Biochemist: Which surface of the target does this antibody Fv cover? Here are the starting sequences.

The target, enamine deaminase RidA from unclassified Deltaproteobacteria: MAKKDVLKPAKVWNTQHLSFSQGIAVKGGSSLIFVAGQAAFDKDGKVVGKGDIALQTRVTFDNIKAVLGSGGASLEDVVRITVYLTDIRHMPAMQRVRAEYFSGNYPASTGVQVSCLAHEDLLVEIDAIAVI

The binder: VH: QVQLQQSDAELVKPGASVKISCKASGYDFTYYPMHWVKQKPEQGLEWIGYIFLHLDKIKYNEKFKGKATLTADKSSSTAYMQLNSLTSEDSAVYFCKMPDLYYWGQGTTLTVSS VL: DIVMTQSQKFMSTSLGNRVSVTCKASQNIMGILAWFQQKPGQSPKTLIYSALLRHSGVPDRFTGSGSGTDFTLTINNVQSEDLAEYFCQQELQPPETFGGGTKLEIK

Modelled complex:
Amino acid sequence: MAKKDVLKPAKVWNTQHLSFSQGIAVKGGSSLIFVAGQAAFDKDGKVVGKGDIALQTRVTFDNIKAVLGSGGASLEDVVRITVYLTDIRHMPAMQRVRAEYFSGNYPASTGVQVSCLAHEDLLVEIDAIAVI
Amino acid sequence: QVQLQQSDAELVKPGASVKISCKASGYDFTYYPMHWVKQKPEQGLEWIGYIFLHLDKIKYNEKFKGKATLTADKSSSTAYMQLNSLTSEDSAVYFCKMPDLYYWGQGTTLTVSS
Amino acid sequence: DIVMTQSQKFMSTSLGNRVSVTCKASQNIMGILAWFQQKPGQSPKTLIYSALLRHSGVPDRFTGSGSGTDFTLTINNVQSEDLAEYFCQQELQPPETFGGGTKLEIK
């Protein structure tokens, strides 16, 4: 079983109260799971939550959970995510939802603004890497 | 047109319990957490906790653990807060709020009087 | 717990003026902050969310600014209906604490 340790460097600002970690060290483990960028698509490929960053982020994490589940993993196994937003001002709402989906020992994270995503109504897309 | 409609004001005796309701409409009730807030006259606002049916989560401010119990009914889109072992310190206005869409209920005044 | 501090409990101003209400967090909250207006006997109304974004129907004269630990609600061209108490709240982590409030009076 993979052992995951949250890195807590003294010389880098402390993010323990935020919903991401500065780094995750992984020791052992036998499998890597790479989750393709997920977005607010329902099972029929329709965008849900138009204009609603909180709902879109929740659907995105629900889709990540589903992909992980098919590989025998859960959100607790995620060590890294990358967050793509169409508007950086949505970062606070994304982070708030992220805090709902993880229960401490948060993944390492990058969040950036991009010009657009694959569908004009998408506000957020997130990929993930998990280790089991 | 998100609306949060709370139950009517309550006058109760010390030691009793009360259950305050918050009926939501205009959005998918289970997909958003419902938060509860206490406000006493001349005092600030205190966050009590939230219930989030989609993630099967309930979170409490430690100050209110044992005092407040949060539940919800998906079929009626109604959140509930039960307050136990009431004292005069529980006399306040209680609000439900829906922070993701940033709406507040109208408030429910609770008066605990001997 | 993250402590939210509004150092000015009362502010007085005249119609048409610009006023700024400040809010400080005890640690970085990454802009996960909302501003509320509460008039006597009423429930709070959301003015600003995510530190910078106006809620639906809020006049342009209300603006939010700041990041990290220091946040400001600015009211331009103060109107008589702005007589109210103003609160900030961090929404990053439970307990989702509020500032103590700032009462705005109009001369």

Structural biologist: A mostly helical surface, including Arg58, Asp62 and the stretch from Arg89 to Tyr101, plus a loop bearing Trp13, His17 and Leu18. All structures and outcomes here are computed, not measured. Binder residues carry VH or VL, unlabelled ones are the target's, and numbering is sequential along each chain.

Biochemist: Should I expect VH p.Asp100Met/VL p.Ile32Thr to boost binding?

Structural biologist: No, expect a decline. VH Met100 trades salt bridges with Arg58 and Arg96 for packing against Ala93 and Arg96, while the smaller VL Thr32 keeps Pro92 but loses Arg96. Either change could be responsible.

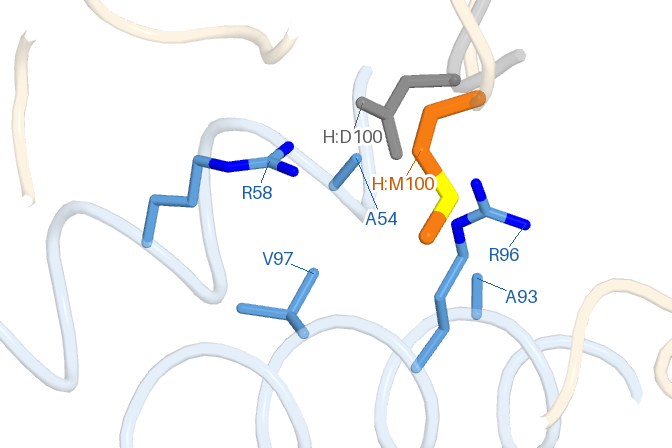
VH p.Asp100Met, old side chain gray and new orange, with target residues including Arg58 and Arg96 in blue. These views use one predicted model apiece and draw its polar contacts as dashes; a bond that most other predictions lack is treated as absent in the text.

Biochemist: Tell me plainly whether VL p.Ile32Tyr helps or harms binding.

Structural biologist: It harms predicted binding. Tyrosine reaches Leu18 and hydrogen-bonds to Gln95, but leaves Arg96. VH Asp100 also loses its Arg96 salt bridge, and VL Gln27 and VL Asn28 lose contacts with His17, suggesting that the bulky ring unsettles its neighbours.

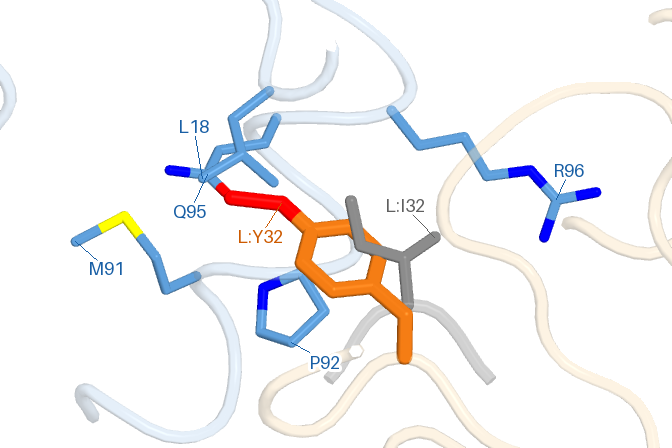
VL p.Ile32Tyr with Leu18, Pro92, Gln95 and Arg96.

Biochemist: What would you expect VH p.Leu55Gln/VL p.Gly31Phe to do to binding, if anything?

Structural biologist: Probably weaken it greatly. Beforehand, VH Leu55 rests against Glu100 and Tyr101, and VL Gly31 grazes Pro92. The variant cannot be placed reliably on the target, so there are no new contacts to explain the drop.

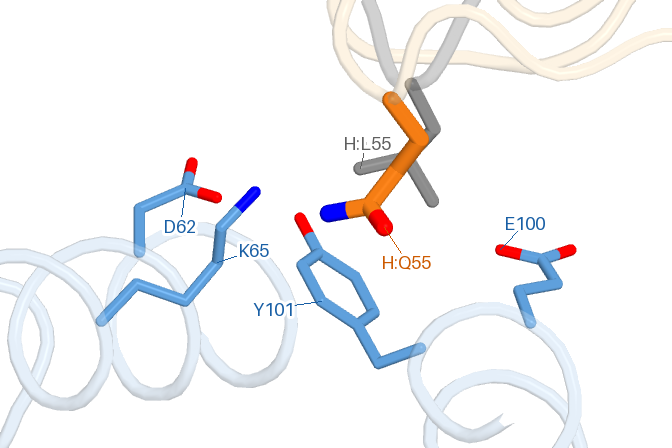
VH p.Leu55Gln with Glu100 and Tyr101.

Biochemist: Should I expect a boost from VL p.Gln27Ile/VL p.Gln93Ser?

Structural biologist: Yes, a boost is predicted, making this the best design so far. VL Ile27 lies against His17 as glutamine does, while VL Ser93 gives up a faint contact with it. A nonpolar side chain may suit the histidine ring better, but neither change is tested alone.

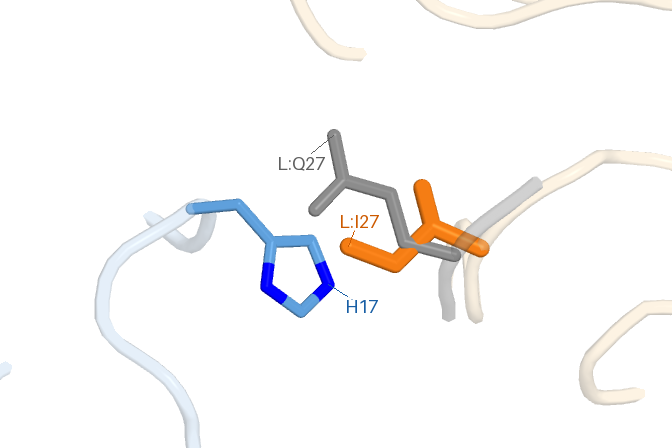
VL p.Gln27Ile with His17.

Biochemist: On that background, does VH p.Pro99Trp help or harm?

Structural biologist: It is predicted to harm. Proline only brushes Arg96, whereas tryptophan covers Ala54, Ala93, Arg96 and Val97. However, VH Tyr32 loses its hydrogen bond to Asp52, VH Phe52 leaves Arg58, and VH Asp100 leaves Ala54. Accommodating the ring may cancel its benefit.

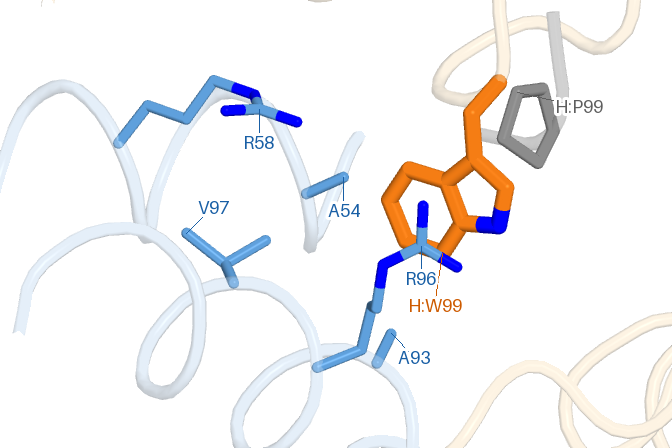
VH p.Pro99Trp with Ala54, Ala93, Arg96 and Val97.

Biochemist: What would you expect from VL p.Met30Glu?

Structural biologist: Probably nothing, so methionine stays. Glutamate meets the same Trp13 and Leu18, perhaps because its methylene groups supply enough nonpolar surface.

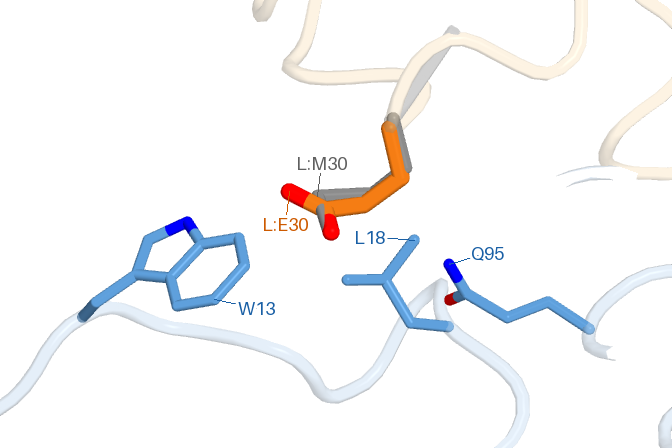
VL p.Met30Glu with Trp13 and Leu18.

Biochemist: Should VH p.Tyr32Leu/VH p.Tyr102Leu boost binding?

Structural biologist: No, expect little change, and both tyrosines stay. VH Leu32 exchanges the Asp52 hydrogen bond and Leu55 contact for packing against Arg58, while VH Leu102 loses the hydrogen bond to Arg96. Those bonds seem dispensable, or new contacts elsewhere compensate.

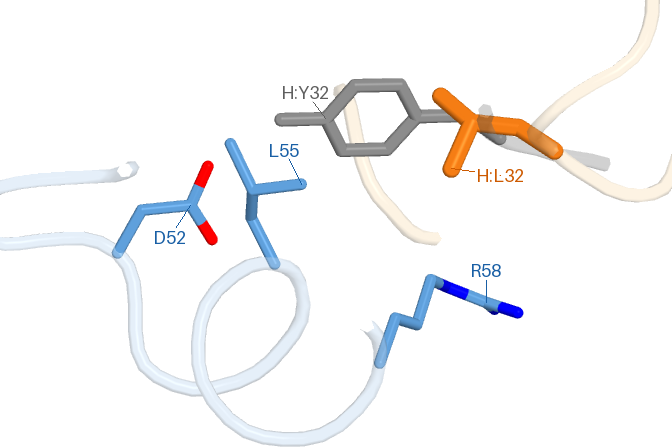
VH p.Tyr32Leu with Asp52, Leu55 and Arg58.

Biochemist: Plainly, does VL p.Leu92Ala help or harm?

Structural biologist: It helps predicted binding and is carried forward. Leucine presses against Leu18, whereas alanine only skims it and His17. Meanwhile VL Ile32 gains Gln95 and VL Ser93 gains His17, so trimming this side chain may let its neighbours settle closer.

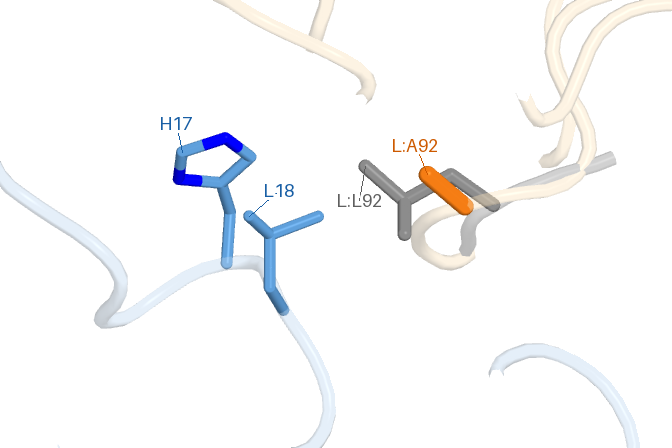
VL p.Leu92Ala with His17 and Leu18.

Biochemist: With that alanine in place, what would VH p.Pro99Trp do?

Structural biologist: Probably nothing this time, so proline stays. Tryptophan again turns a glancing Arg96 contact into packing against Ala54, Ala93 and Arg96, and VL Glu96 gains a salt bridge to Arg96. Contacts lost by VH Tyr31, VH Tyr32 and VH Phe52 may offset those gains.

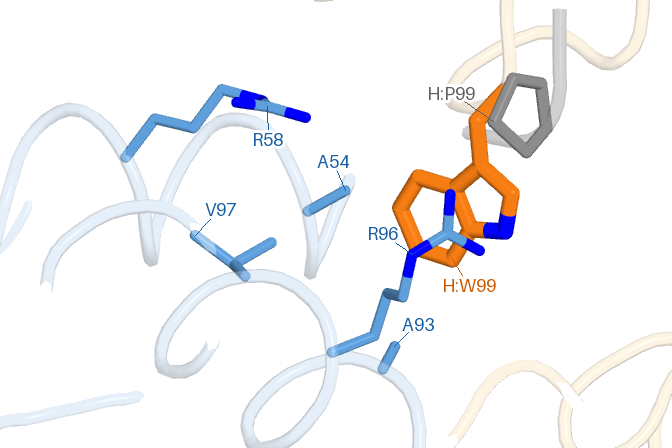
VH p.Pro99Trp with Ala54, Ala93 and Arg96.

Biochemist: Should I expect VH p.Asp100Pro to boost binding?

Structural biologist: No, expect about the same, and aspartate stays. Proline gives up the Arg58 and Arg96 salt bridges but removes a negative charge near Glu100, while VH Tyr32 and VH Pro99 pack against those arginines. The bridges therefore look replaceable.

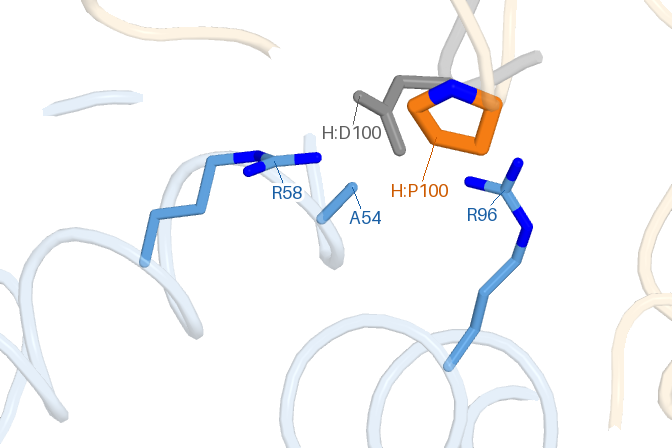
VH p.Asp100Pro with Ala54, Arg58 and Arg96.

Biochemist: Tell me whether VH p.Leu55Met helps or harms.

Structural biologist: It is predicted to help, and joins the best design so far. Leucine touches Glu100 and Tyr101, methionine just Tyr101. VH Phe52 gains Tyr101 and VH Tyr31 adds packing against Asp62, although some other contacts go. The flexible, unbranched chain may let the nearby rings fit better.

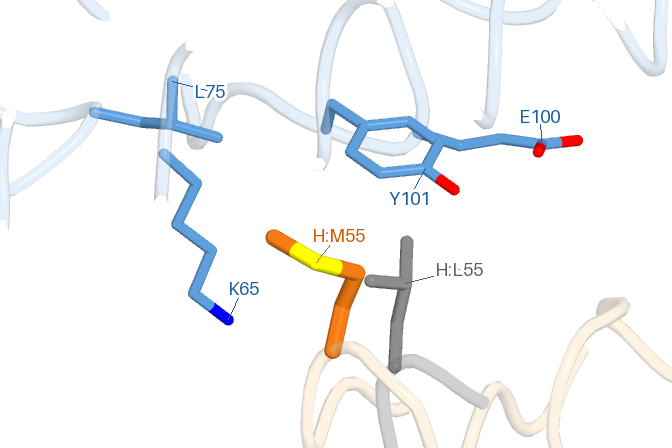
VH p.Leu55Met with Lys65, Leu75, Glu100 and Tyr101.

Biochemist: What would you expect VH p.Tyr50Val/VL p.Leu52Tyr to do to binding?

Structural biologist: I would expect it to weaken greatly. VH Val50 loses light contacts with Ala99 and Glu100, and VL Tyr52 loses leucine's packing against Arg89. VH Tyr31 also loses Arg58 packing and its hydrogen bonds to Asp62 and the Val59 backbone. That suggests a wider shift, which either change could cause.

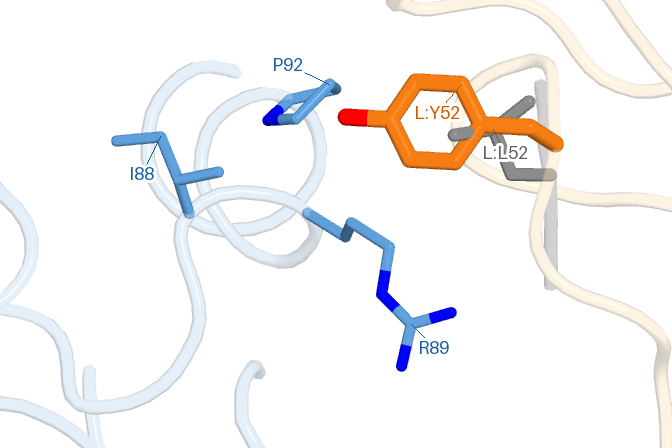
VL p.Leu52Tyr with Ile88, Arg89 and Pro92.

Biochemist: Is a boost likely from VL p.Glu91Gln?

Structural biologist: No, expect no real change, so glutamate stays. Both side chains lie against Arg96, suggesting that shape matters more than charge here.

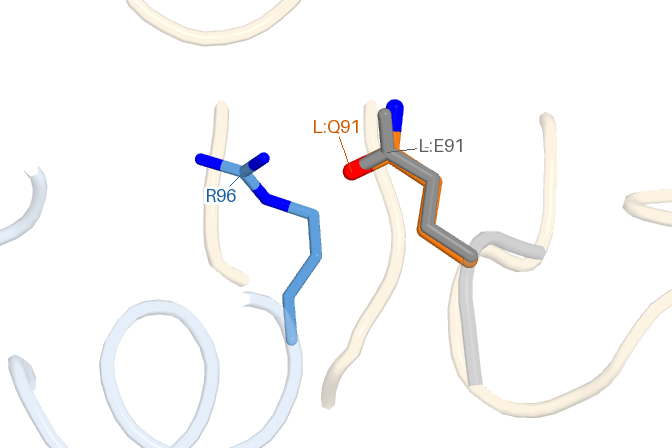
VL p.Glu91Gln with Arg96.

Biochemist: Does VH p.Pro33Gln/VL p.Gly31Tyr help or harm?

Structural biologist: It harms predicted binding severely. VH Gln33 keeps proline's Glu100 contact and adds a hydrogen bond, while VL Tyr31, like glycine, hardly reaches Pro92. VH Tyr31 again loses its bonds to Val59 and Asp62. Replacing proline or glycine may reshape a loop, but the two effects cannot be separated.

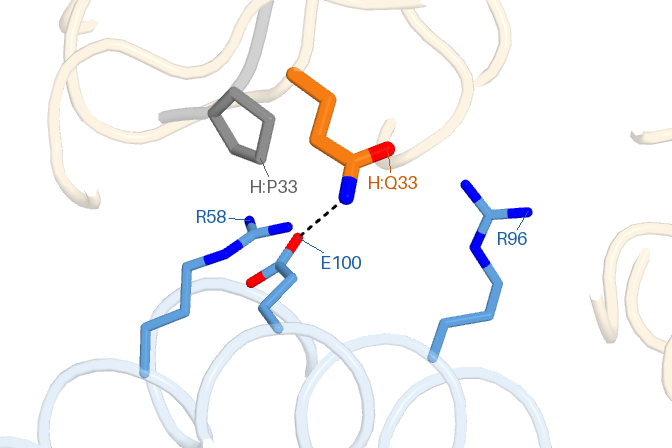
VH p.Pro33Gln with Arg58, Arg96 and Glu100.

Biochemist: Which design is best overall?

Structural biologist: The one carrying VH p.Leu55Met/VL p.Gln27Ile/VL p.Leu92Ala/VL p.Gln93Ser. It is predicted to bind far better than the start, with a confidently modelled interface.

Its sequence is: VH: QVQLQQSDAELVKPGASVKISCKASGYDFTYYPMHWVKQKPEQGLEWIGYIFLHMDKIKYNEKFKGKATLTADKSSSTAYMQLNSLTSEDSAVYFCKMPDLYYWGQGTTLTVSS VL: DIVMTQSQKFMSTSLGNRVSVTCKASINIMGILAWFQQKPGQSPKTLIYSALLRHSGVPDRFTGSGSGTDFTLTINNVQSEDLAEYFCQQEASPPETFGGGTKLEIK

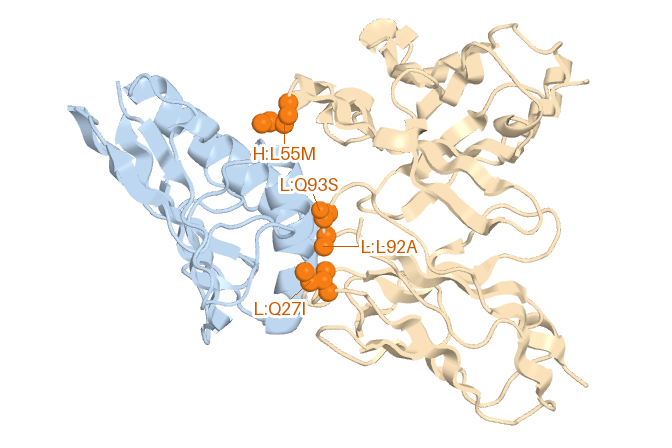
The final complex, target pale blue and binder pale orange, with side chains that differ from the start as orange spheres.

Biochemist: So what does this target want from a binder?

Structural biologist: Along the helices, the predictions favor rings that both pack and hydrogen-bond, with VH Tyr31 and VH His54 at Asp62. Aromatic VH Phe52 and flexible VH Met55 cover Tyr101, and VH Lys57 bonds to the nearby backbone. Aliphatic VL Ile32 meets Pro92, while VL Leu52 and VL Leu53 meet Arg89. Several of these are never varied, so their roles rest on contacts alone.

Around His17 and Leu18, the predictions favor nonpolar VL Ile27 together with small VL Ala92 and VL Ser93. VH Asp100 pairs with Arg58 and Arg96, yet negative charge seems optional there and at VL Glu91.

Extra bulk is the thing to avoid: tyrosine at VL 32 lowers predicted binding, and tryptophan at VH 99 adds contacts without benefit. Both variants with an aromatic at VL 31 fare far worse, as does the one with tyrosine at VL 52, though each carries a second change. The predictions favor side chains that leave their neighbours room to fit.